# Antibody Fv design against a Sandaracinus amylolyticus protein

The target is the bacterial spore germination immunoglobulin-like domain-containing protein from Sandaracinus amylolyticus.

Target sequence: MRGRTLLIAITCALTAAACGTTPTEMHAEGTQRVPAAKAEIDVEMEGTHRDVDVQVSDLPEPQSLGEDFSRYGVWMIPSGGAPQFVGFLRYQSDIEYGELETRAPLDPVEIVVTAERGEIGTEPSDVVVLRRRID

Starting Fv, numbered sequentially along each chain: VH: QVQLQESGAEVMKPGASVKISCKATGYDDIYDYFEWVKQRPGHGLEWIGEIDTITGLTYYNEKFKGKATFTADTSSNTAYMQLSSLTSEDSAVYYCARTDEHSEYWGQGTTLTVSS VL: DIELTQSPATLSVTPGDSVSLSCRASQSVKRKLHWYQQKSHESPRLLIKYAKYLVSGIPSRFSGSGSGTDFTLSINSVETEDFGMYFCQQYHGATSTFGGGTKLEIK

In silico complex, binder last:
Amino acid sequence: MRGRTLLIAITCALTAAACGTTPTEMHAEGTQRVPAAKAEIDVEMEGTHRDVDVQVSDLPEPQSLGEDFSRYGVWMIPSGGAPQFVGFLRYQSDIEYGELETRAPLDPVEIVVTAERGEIGTEPSDVVVLRRRID
Amino acid sequence: QVQLQESGAEVMKPGASVKISCKATGYDDIYDYFEWVKQRPGHGLEWIGEIDTITGLTYYNEKFKGKATFTADTSSNTAYMQLSSLTSEDSAVYYCARTDEHSEYWGQGTTLTVSS
Amino acid sequence: DIELTQSPATLSVTPGDSVSLSCRASQSVKRKLHWYQQKSHESPRLLIKYAKYLVSGIPSRFSGSGSGTDFTLSINSVETEDFGMYFCQQYHGATSTFGGGTKLEIK
């Protein structure tokens, strides 16, 4: 039971339509490593940043992807930039579902979900679950 | 099996500070998001905030910013909440809670009494 | 700030009755709503996660439904151990809030 967001919410500017609109829904399919996985990524503009809700379904236990994997990590990769770790999915193995609420810059980034070992390094693992660019 | 053990009951004077601990045992996984919840007698539950012990990120209910401060010691799997500038309004039971992939676990509660 | 309004505040029932408890959010929390039981002098206990998913070990007489702003916890054929407080909690965004609770008591 927790939301993870690195923001002080600044409500929409002057129009009720902008403040009350549904977030933009984006979708991603799992890679060949995790072909059943499906993601919905909801993006909402918040002035100086975007609120991002990464929701992944049909997500097998990390251990099924390699004996040393224990979690799913979420990374944001700016164009031509280094990966930035933003958190782990809150994974629920009994329903094969994971989610993370976080914030993204207004500039384009790629969201990448990976299976990860216990300690987080400076780069994502080579076991990519899904990826999706947000412009 | 995960168990959360909180530090013992505290009786404090107004203006003091107190630090409540929450030690997790029975599971050594670092999937630890420690939440803190306040419950005053005759009141409902009030979310104070949480700490992600992996990233060190903290999230606070706006009402408790400046009142509560979270820290953690990952080597001992223990989370801490410090409450500052105590008033009678801070008298409550304080719970820590933690979620793993199957369930959520709660500490037994720490009763804090602030009186003159 | 997302407020959760639970109704009714108190439900008086006889064991064997079926009941529904309401939780209404001031704005959409999608399905990020959880239900807890708290018996007297005990810590809260998670019953339902993400609006409808029954937690392992919780009796099947408990169920949850809803999304967005309107949520329901249902107890089919209340048993004597079910009396106590019930809270909803939302977890949408950076912060979380609890509802004010519904007391389920014996008639």

All structures and outcomes here are computed predictions, with no experiment behind them.

## Round 1

VL Tyr50Gln is strongly disfavored by the calculation, so the starting design remains the template, the best design so far. In CDR-L2, the tyrosine lies against target Gln92, Tyr97 and Glu99 and hydrogen-bonds to Glu99. The variant cannot be placed reliably. Glutamine can still form hydrogen bonds, which suggests that the broad ring matters.

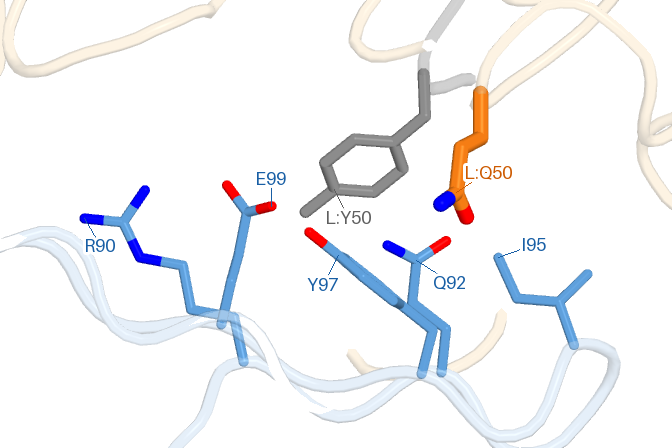
VL Tyr50Gln near target Gln92, Tyr97 and Glu99, with the old side chain gray, the new one orange and target residues blue. Throughout, dashed lines are the polar contacts of just the one model drawn; only those that persist from model to model count as bonds in the text.

## Round 2

VH Leu57Val with VL Lys49Ser is predicted to be very damaging, and neither is kept. Leu57, in CDR-H2, has no stable target contact, whereas the framework residue Lys49 hydrogen-bonds to target Gln92 and pairs with Asp94. No dependable pose emerges. Losing lysine's reach and charge is the likelier cause, though the replacements are not tested separately.

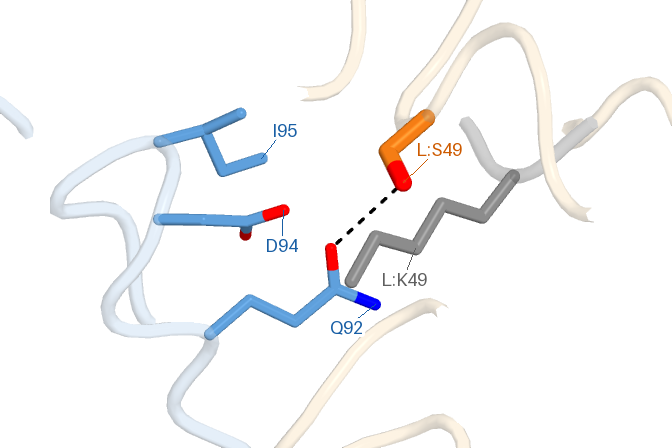
VL Lys49Ser beside target Gln92, Asp94 and Ile95.

## Round 3

With VH Tyr33Leu and VH Glu101Pro, the modelled interface improves, and this variant becomes the template. The pose shifts, and position 33 in CDR-H1 trades a glancing contact with target Phe88 for one with Arg90. In CDR-H3, proline retains glutamate's backbone-to-backbone hydrogen bond with target Ser93, bonds further to that serine and rests against Tyr91. Proline may steady the loop, but the credit belongs to the pair.

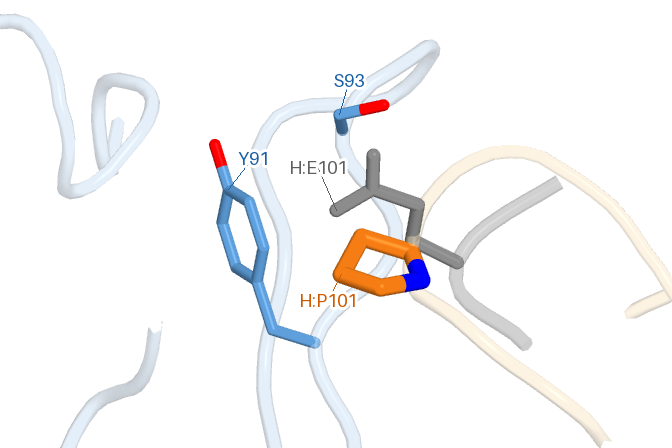
VH Glu101Pro with target Tyr91 and Ser93.

## Round 4

VL His92Arg underperforms badly in silico and is not adopted. The CDR-L3 histidine touches target Glu101 and hydrogen-bonds to it, while the arginine variant has no trustworthy pose. Arginine ought to suit an acidic neighbor, so the contacts do not explain this result.

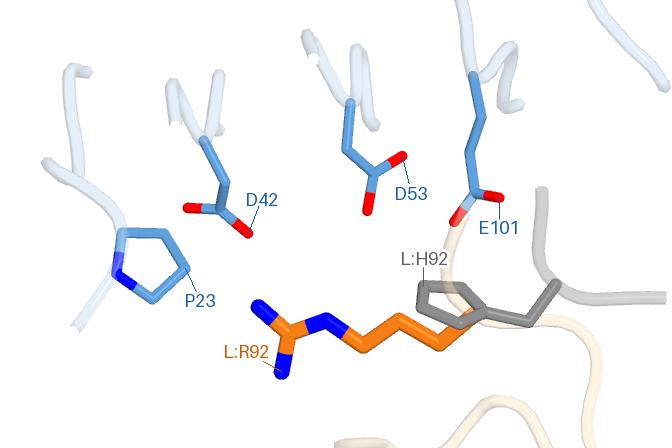
VL His92Arg near target Asp42, Asp53 and Glu101.

## Round 5

VL Tyr91Glu is predicted to be harmful, leaving the template unchanged. This CDR-L3 tyrosine leans on target Arg90, and glutamate forms a salt bridge there instead. However, the pose moves and VL Gly93 loses its backbone hydrogen bond to target Glu101. The new charge pair apparently cannot make up for the ring's support.

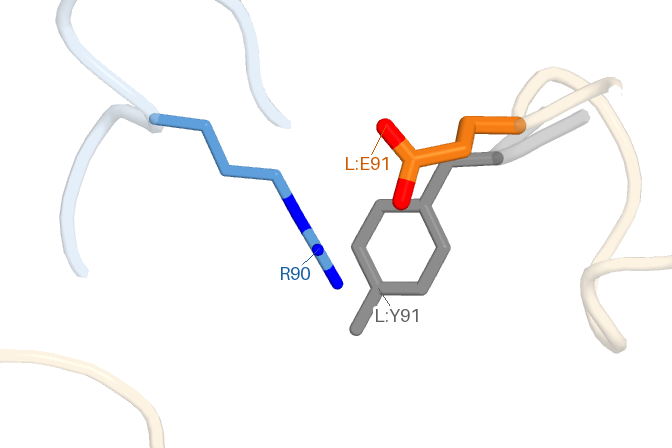
VL Tyr91Glu next to target Arg90.

## Round 6

The calculation favors VH Ile54Val with VL Lys32Arg, and both enter the template. In CDR-H2, Ile54 sits against target Arg71 and Phe88; in the shifted pose, valine only grazes Arg71 and Gly118. In CDR-L1, arginine preserves lysine's salt bridges to target Asp53, Glu99 and Glu101 and adds close contact with Glu101. Its broad charged tip plausibly suits this acidic cluster, although its contribution is not isolated.

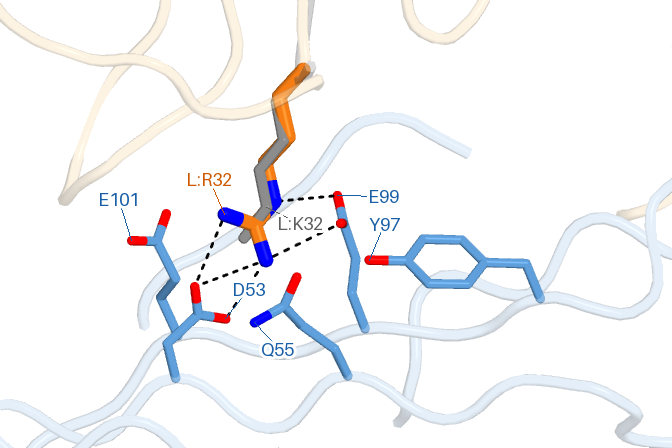
VL Lys32Arg among target Asp53, Glu99 and Glu101.

## Round 7

The modelled interface deteriorates sharply with VH Leu57Asn and VL Gln89Phe, so both are dropped. In the template, Leu57 now touches target Leu6, while Gln89 in CDR-L3 has no persistent target contact. The variant's position is uncertain. Either a lost hydrophobic contact or crowding by phenylalanine could be responsible.

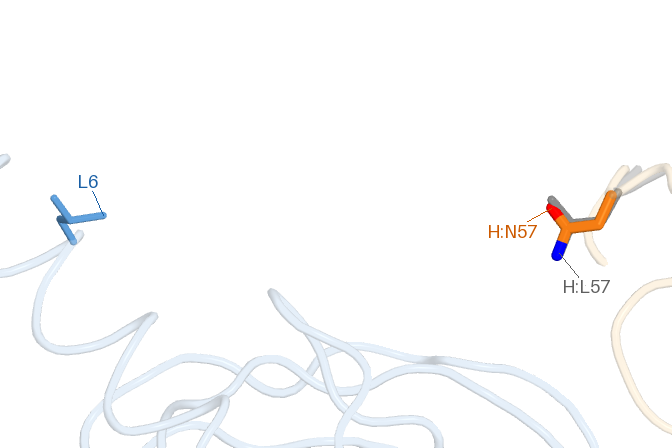
VH Leu57Asn near target Leu6.

## Round 8

VH Tyr31Leu is predicted to be highly damaging, and the template keeps its tyrosine. This CDR-H1 residue lies along target Arg71 and hydrogen-bonds to it, but with leucine the model finds no convincing pose. Leucine offers neither a hydroxyl nor an aromatic face for the arginine, which may explain the loss.

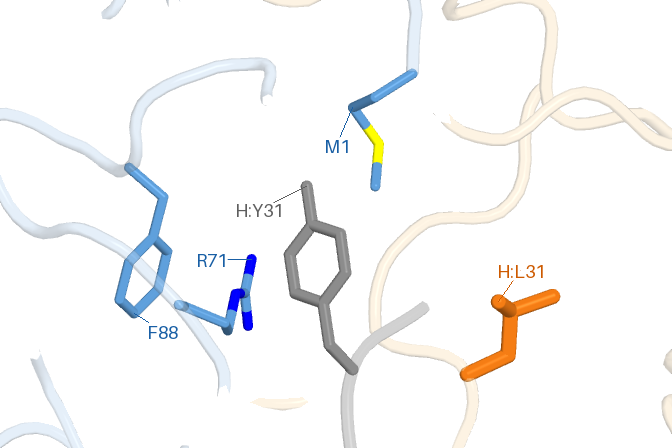
VH Tyr31Leu, laid onto the earlier design's pose, with target Met1, Arg71 and Phe88.

## Round 9

VL Arg32His falls far behind the template in silico and is discarded. Arginine forms salt bridges with target Asp53, Glu99 and Glu101; the histidine variant cannot be positioned with confidence. Histidine is shorter and mostly neutral, so the site probably needs the long, positive side chain that lysine and arginine both provide.

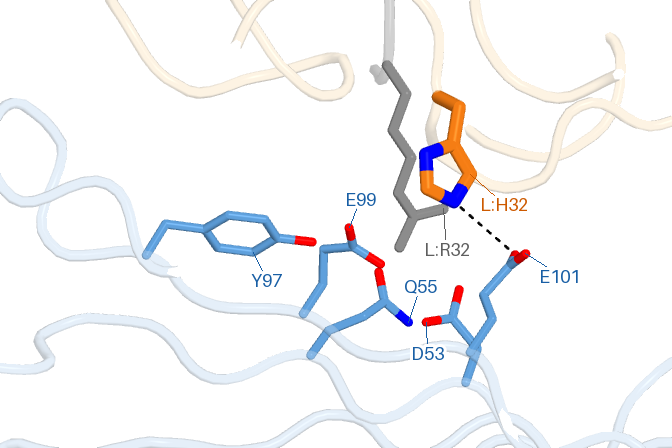
VL Arg32His facing target Asp53, Glu99 and Glu101.

## Round 10

Together, VH Ile30Tyr and VH Leu33Asn are heavily disfavored by the calculation, and the template stands. Both lie in CDR-H1. Tyrosine gives up isoleucine's faint contact with target Gly118, and asparagine brushes target Met1 and Arg90 where leucine has no steady partner.

The likely cost lies elsewhere. As the pose shifts, VH Asp52 loses its salt bridge to target Arg71, VH Thr55 leaves target Phe88, and VH Pro101 leaves target Tyr91.

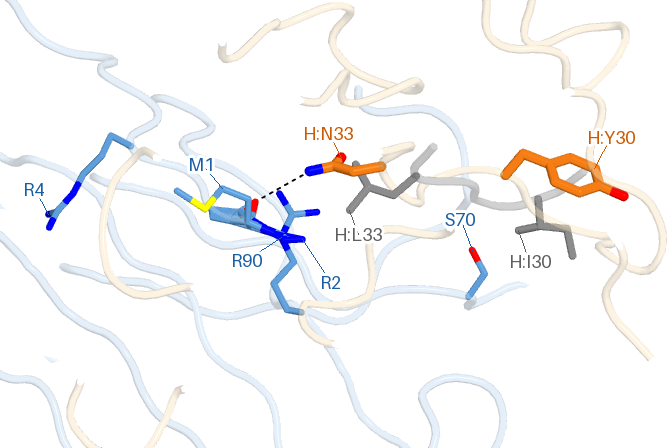
VH Leu33Asn and Ile30Tyr with target Met1, Ser70 and Arg90.

## Round 11

VH Val54Phe underperforms in silico and is not carried forward. Valine merely skims target Arg71 and Gly118, while phenylalanine settles against Phe88. Yet the same VH Asp52, Thr55 and Pro101 contacts disappear as in round 10. A ring here seems to gain its contact at the expense of others.

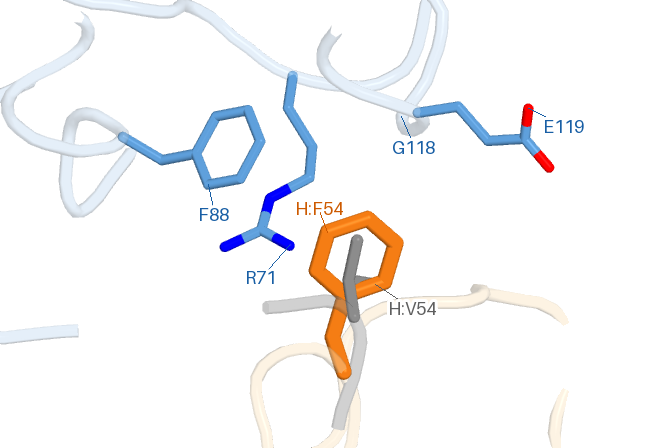
VH Val54Phe near target Arg71, Phe88 and Gly118.

## Round 12

VH Glu50Tyr with VH Tyr59Asn is predicted to be tolerated, with no clear gain, so the template stays. Neither CDR-H2 position holds a steady target contact beforehand; afterwards, only Tyr50 lightly touches target Arg90. In the altered pose, VH Glu35 pairs with target Arg90, VH Ile30 meets target Arg71, and the VL Ala94 backbone hydrogen-bonds to target Glu101. These additions bring no evident net benefit.

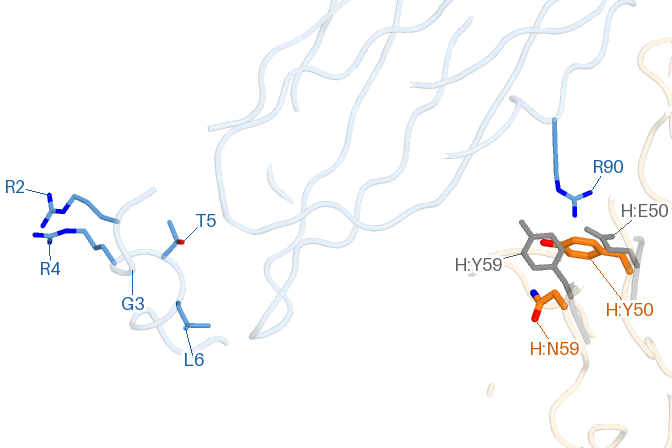
VH Glu50Tyr and Tyr59Asn with target Arg4, Leu6 and Arg90.

## Round 13

The modelled interface deteriorates with VL Tyr91Ser, which is set aside. In this template the tyrosine only just reaches target Glu101, whereas serine contacts target Arg2. The pose changes, separating VH Asp52 from target Arg71 and VH Thr55 from target Phe88. As in round 5, removing the ring costs contacts elsewhere, suggesting that it helps orient the Fv.

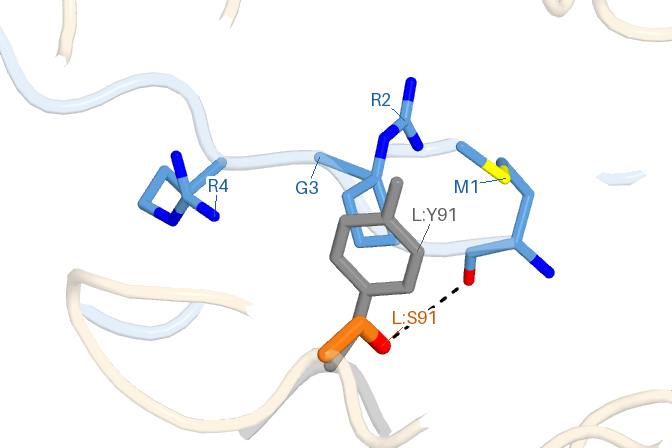
VL Tyr91Ser near target Met1 through Arg4.

## Round 14

VL Tyr50Thr is predicted to be severely harmful, so tyrosine remains. The template still has its ring against target Gln92, Tyr97 and Glu99, with the hydrogen bond to Glu99, while threonine yields no reliable pose. Like glutamine, this polar substitute probably cannot cover the same surface.

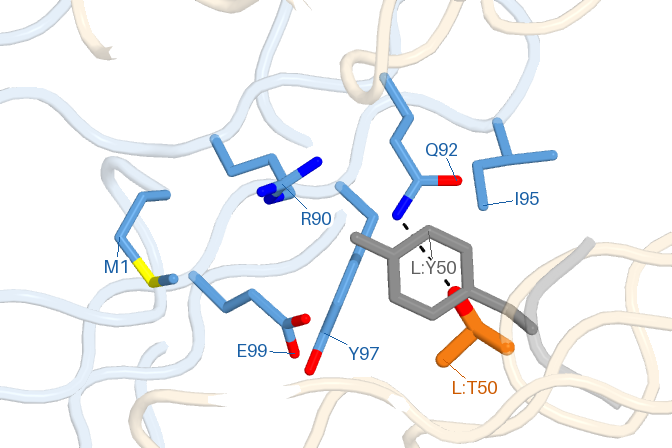
VL Tyr50Thr near target Gln92, Tyr97 and Glu99.

## Round 15

VL His92Arg outperforms the current template in silico and is adopted. Histidine's hydrogen bond to target Glu101 gives way to a salt bridge and close contact. The pose adjusts, loosening the fit of VH Tyr31 against target Arg71 and of VL Arg32 against target Glu101.

The same replacement fares badly in round 4, before VH Ile54Val and VL Lys32Arg are present. Its predicted value therefore seems to depend on that background.

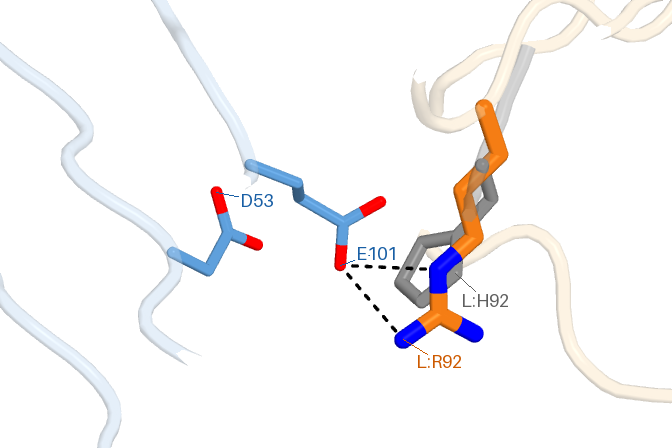
VL His92Arg with target Asp53 and Glu101.

## Round 16

VL Gly93Arg is predicted to be advantageous and joins the template. The CDR-L3 glycine has only marginal contact with target Arg90 and Glu101, while arginine hydrogen-bonds to Glu101 through its backbone. VL Arg32 regains close contact with target Glu101, and VL Tyr50 reaches target Ile95. With no new salt bridge, the benefit may come from a better-seated loop.

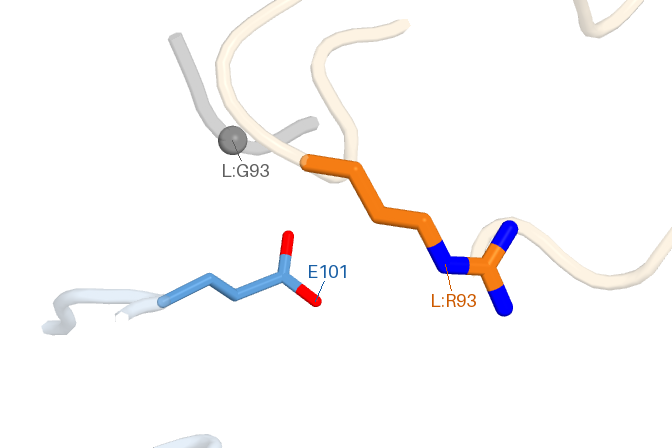
VL Gly93Arg beside target Glu101.

## Final design

The best design carries VH Tyr33Leu, Ile54Val and Glu101Pro, and VL Lys32Arg, His92Arg and Gly93Arg. It far outperforms the start in silico, and its interface is predicted with confidence.

Final sequence: VH: QVQLQESGAEVMKPGASVKISCKATGYDDIYDLFEWVKQRPGHGLEWIGEIDTVTGLTYYNEKFKGKATFTADTSSNTAYMQLSSLTSEDSAVYYCARTDPHSEYWGQGTTLTVSS VL: DIELTQSPATLSVTPGDSVSLSCRASQSVKRRLHWYQQKSHESPRLLIKYAKYLVSGIPSRFSGSGSGTDFTLSINSVETEDFGMYFCQQYRRATSTFGGGTKLEIK

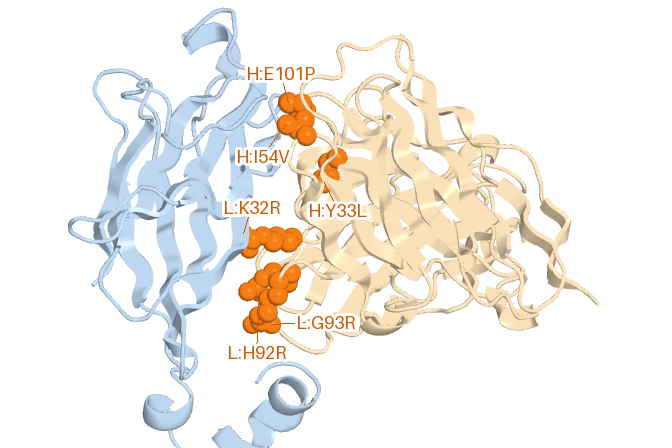
The final complex, with the target pale blue, the Fv pale orange and side chains that differ from the start as orange spheres.

## What the predictions favor

Against the target's acidic strands, the predictions favor long, positive side chains. VL Lys30 pairs with target Asp42 and Asp53, VL Arg32 with target Asp53 and Glu99, and VL Arg92, given the right background, with target Glu101. VL Arg93 adds a backbone bond to that glutamate, and VL Lys49 serves the target's loop residue Asp94.

Tyrosine is preferred at VL 50, covering target Gln92, Ile95, Tyr97 and Glu99, at VL 91 against target Arg90, and at VH 31 against target Arg71. Those arginines also take acidic partners, VH Glu50 and Asp52 respectively, although VH Glu50 appears replaceable. Compact VH Thr55 meets target Phe88, and VH Pro101 fits against target Tyr91 while bonding to Ser93.

The calculations argue against non-aromatic substitutes for those tyrosines, histidine at VL 32 and a bulky ring at VH 54. They also disfavor gaining a local contact at the cost of established ones elsewhere.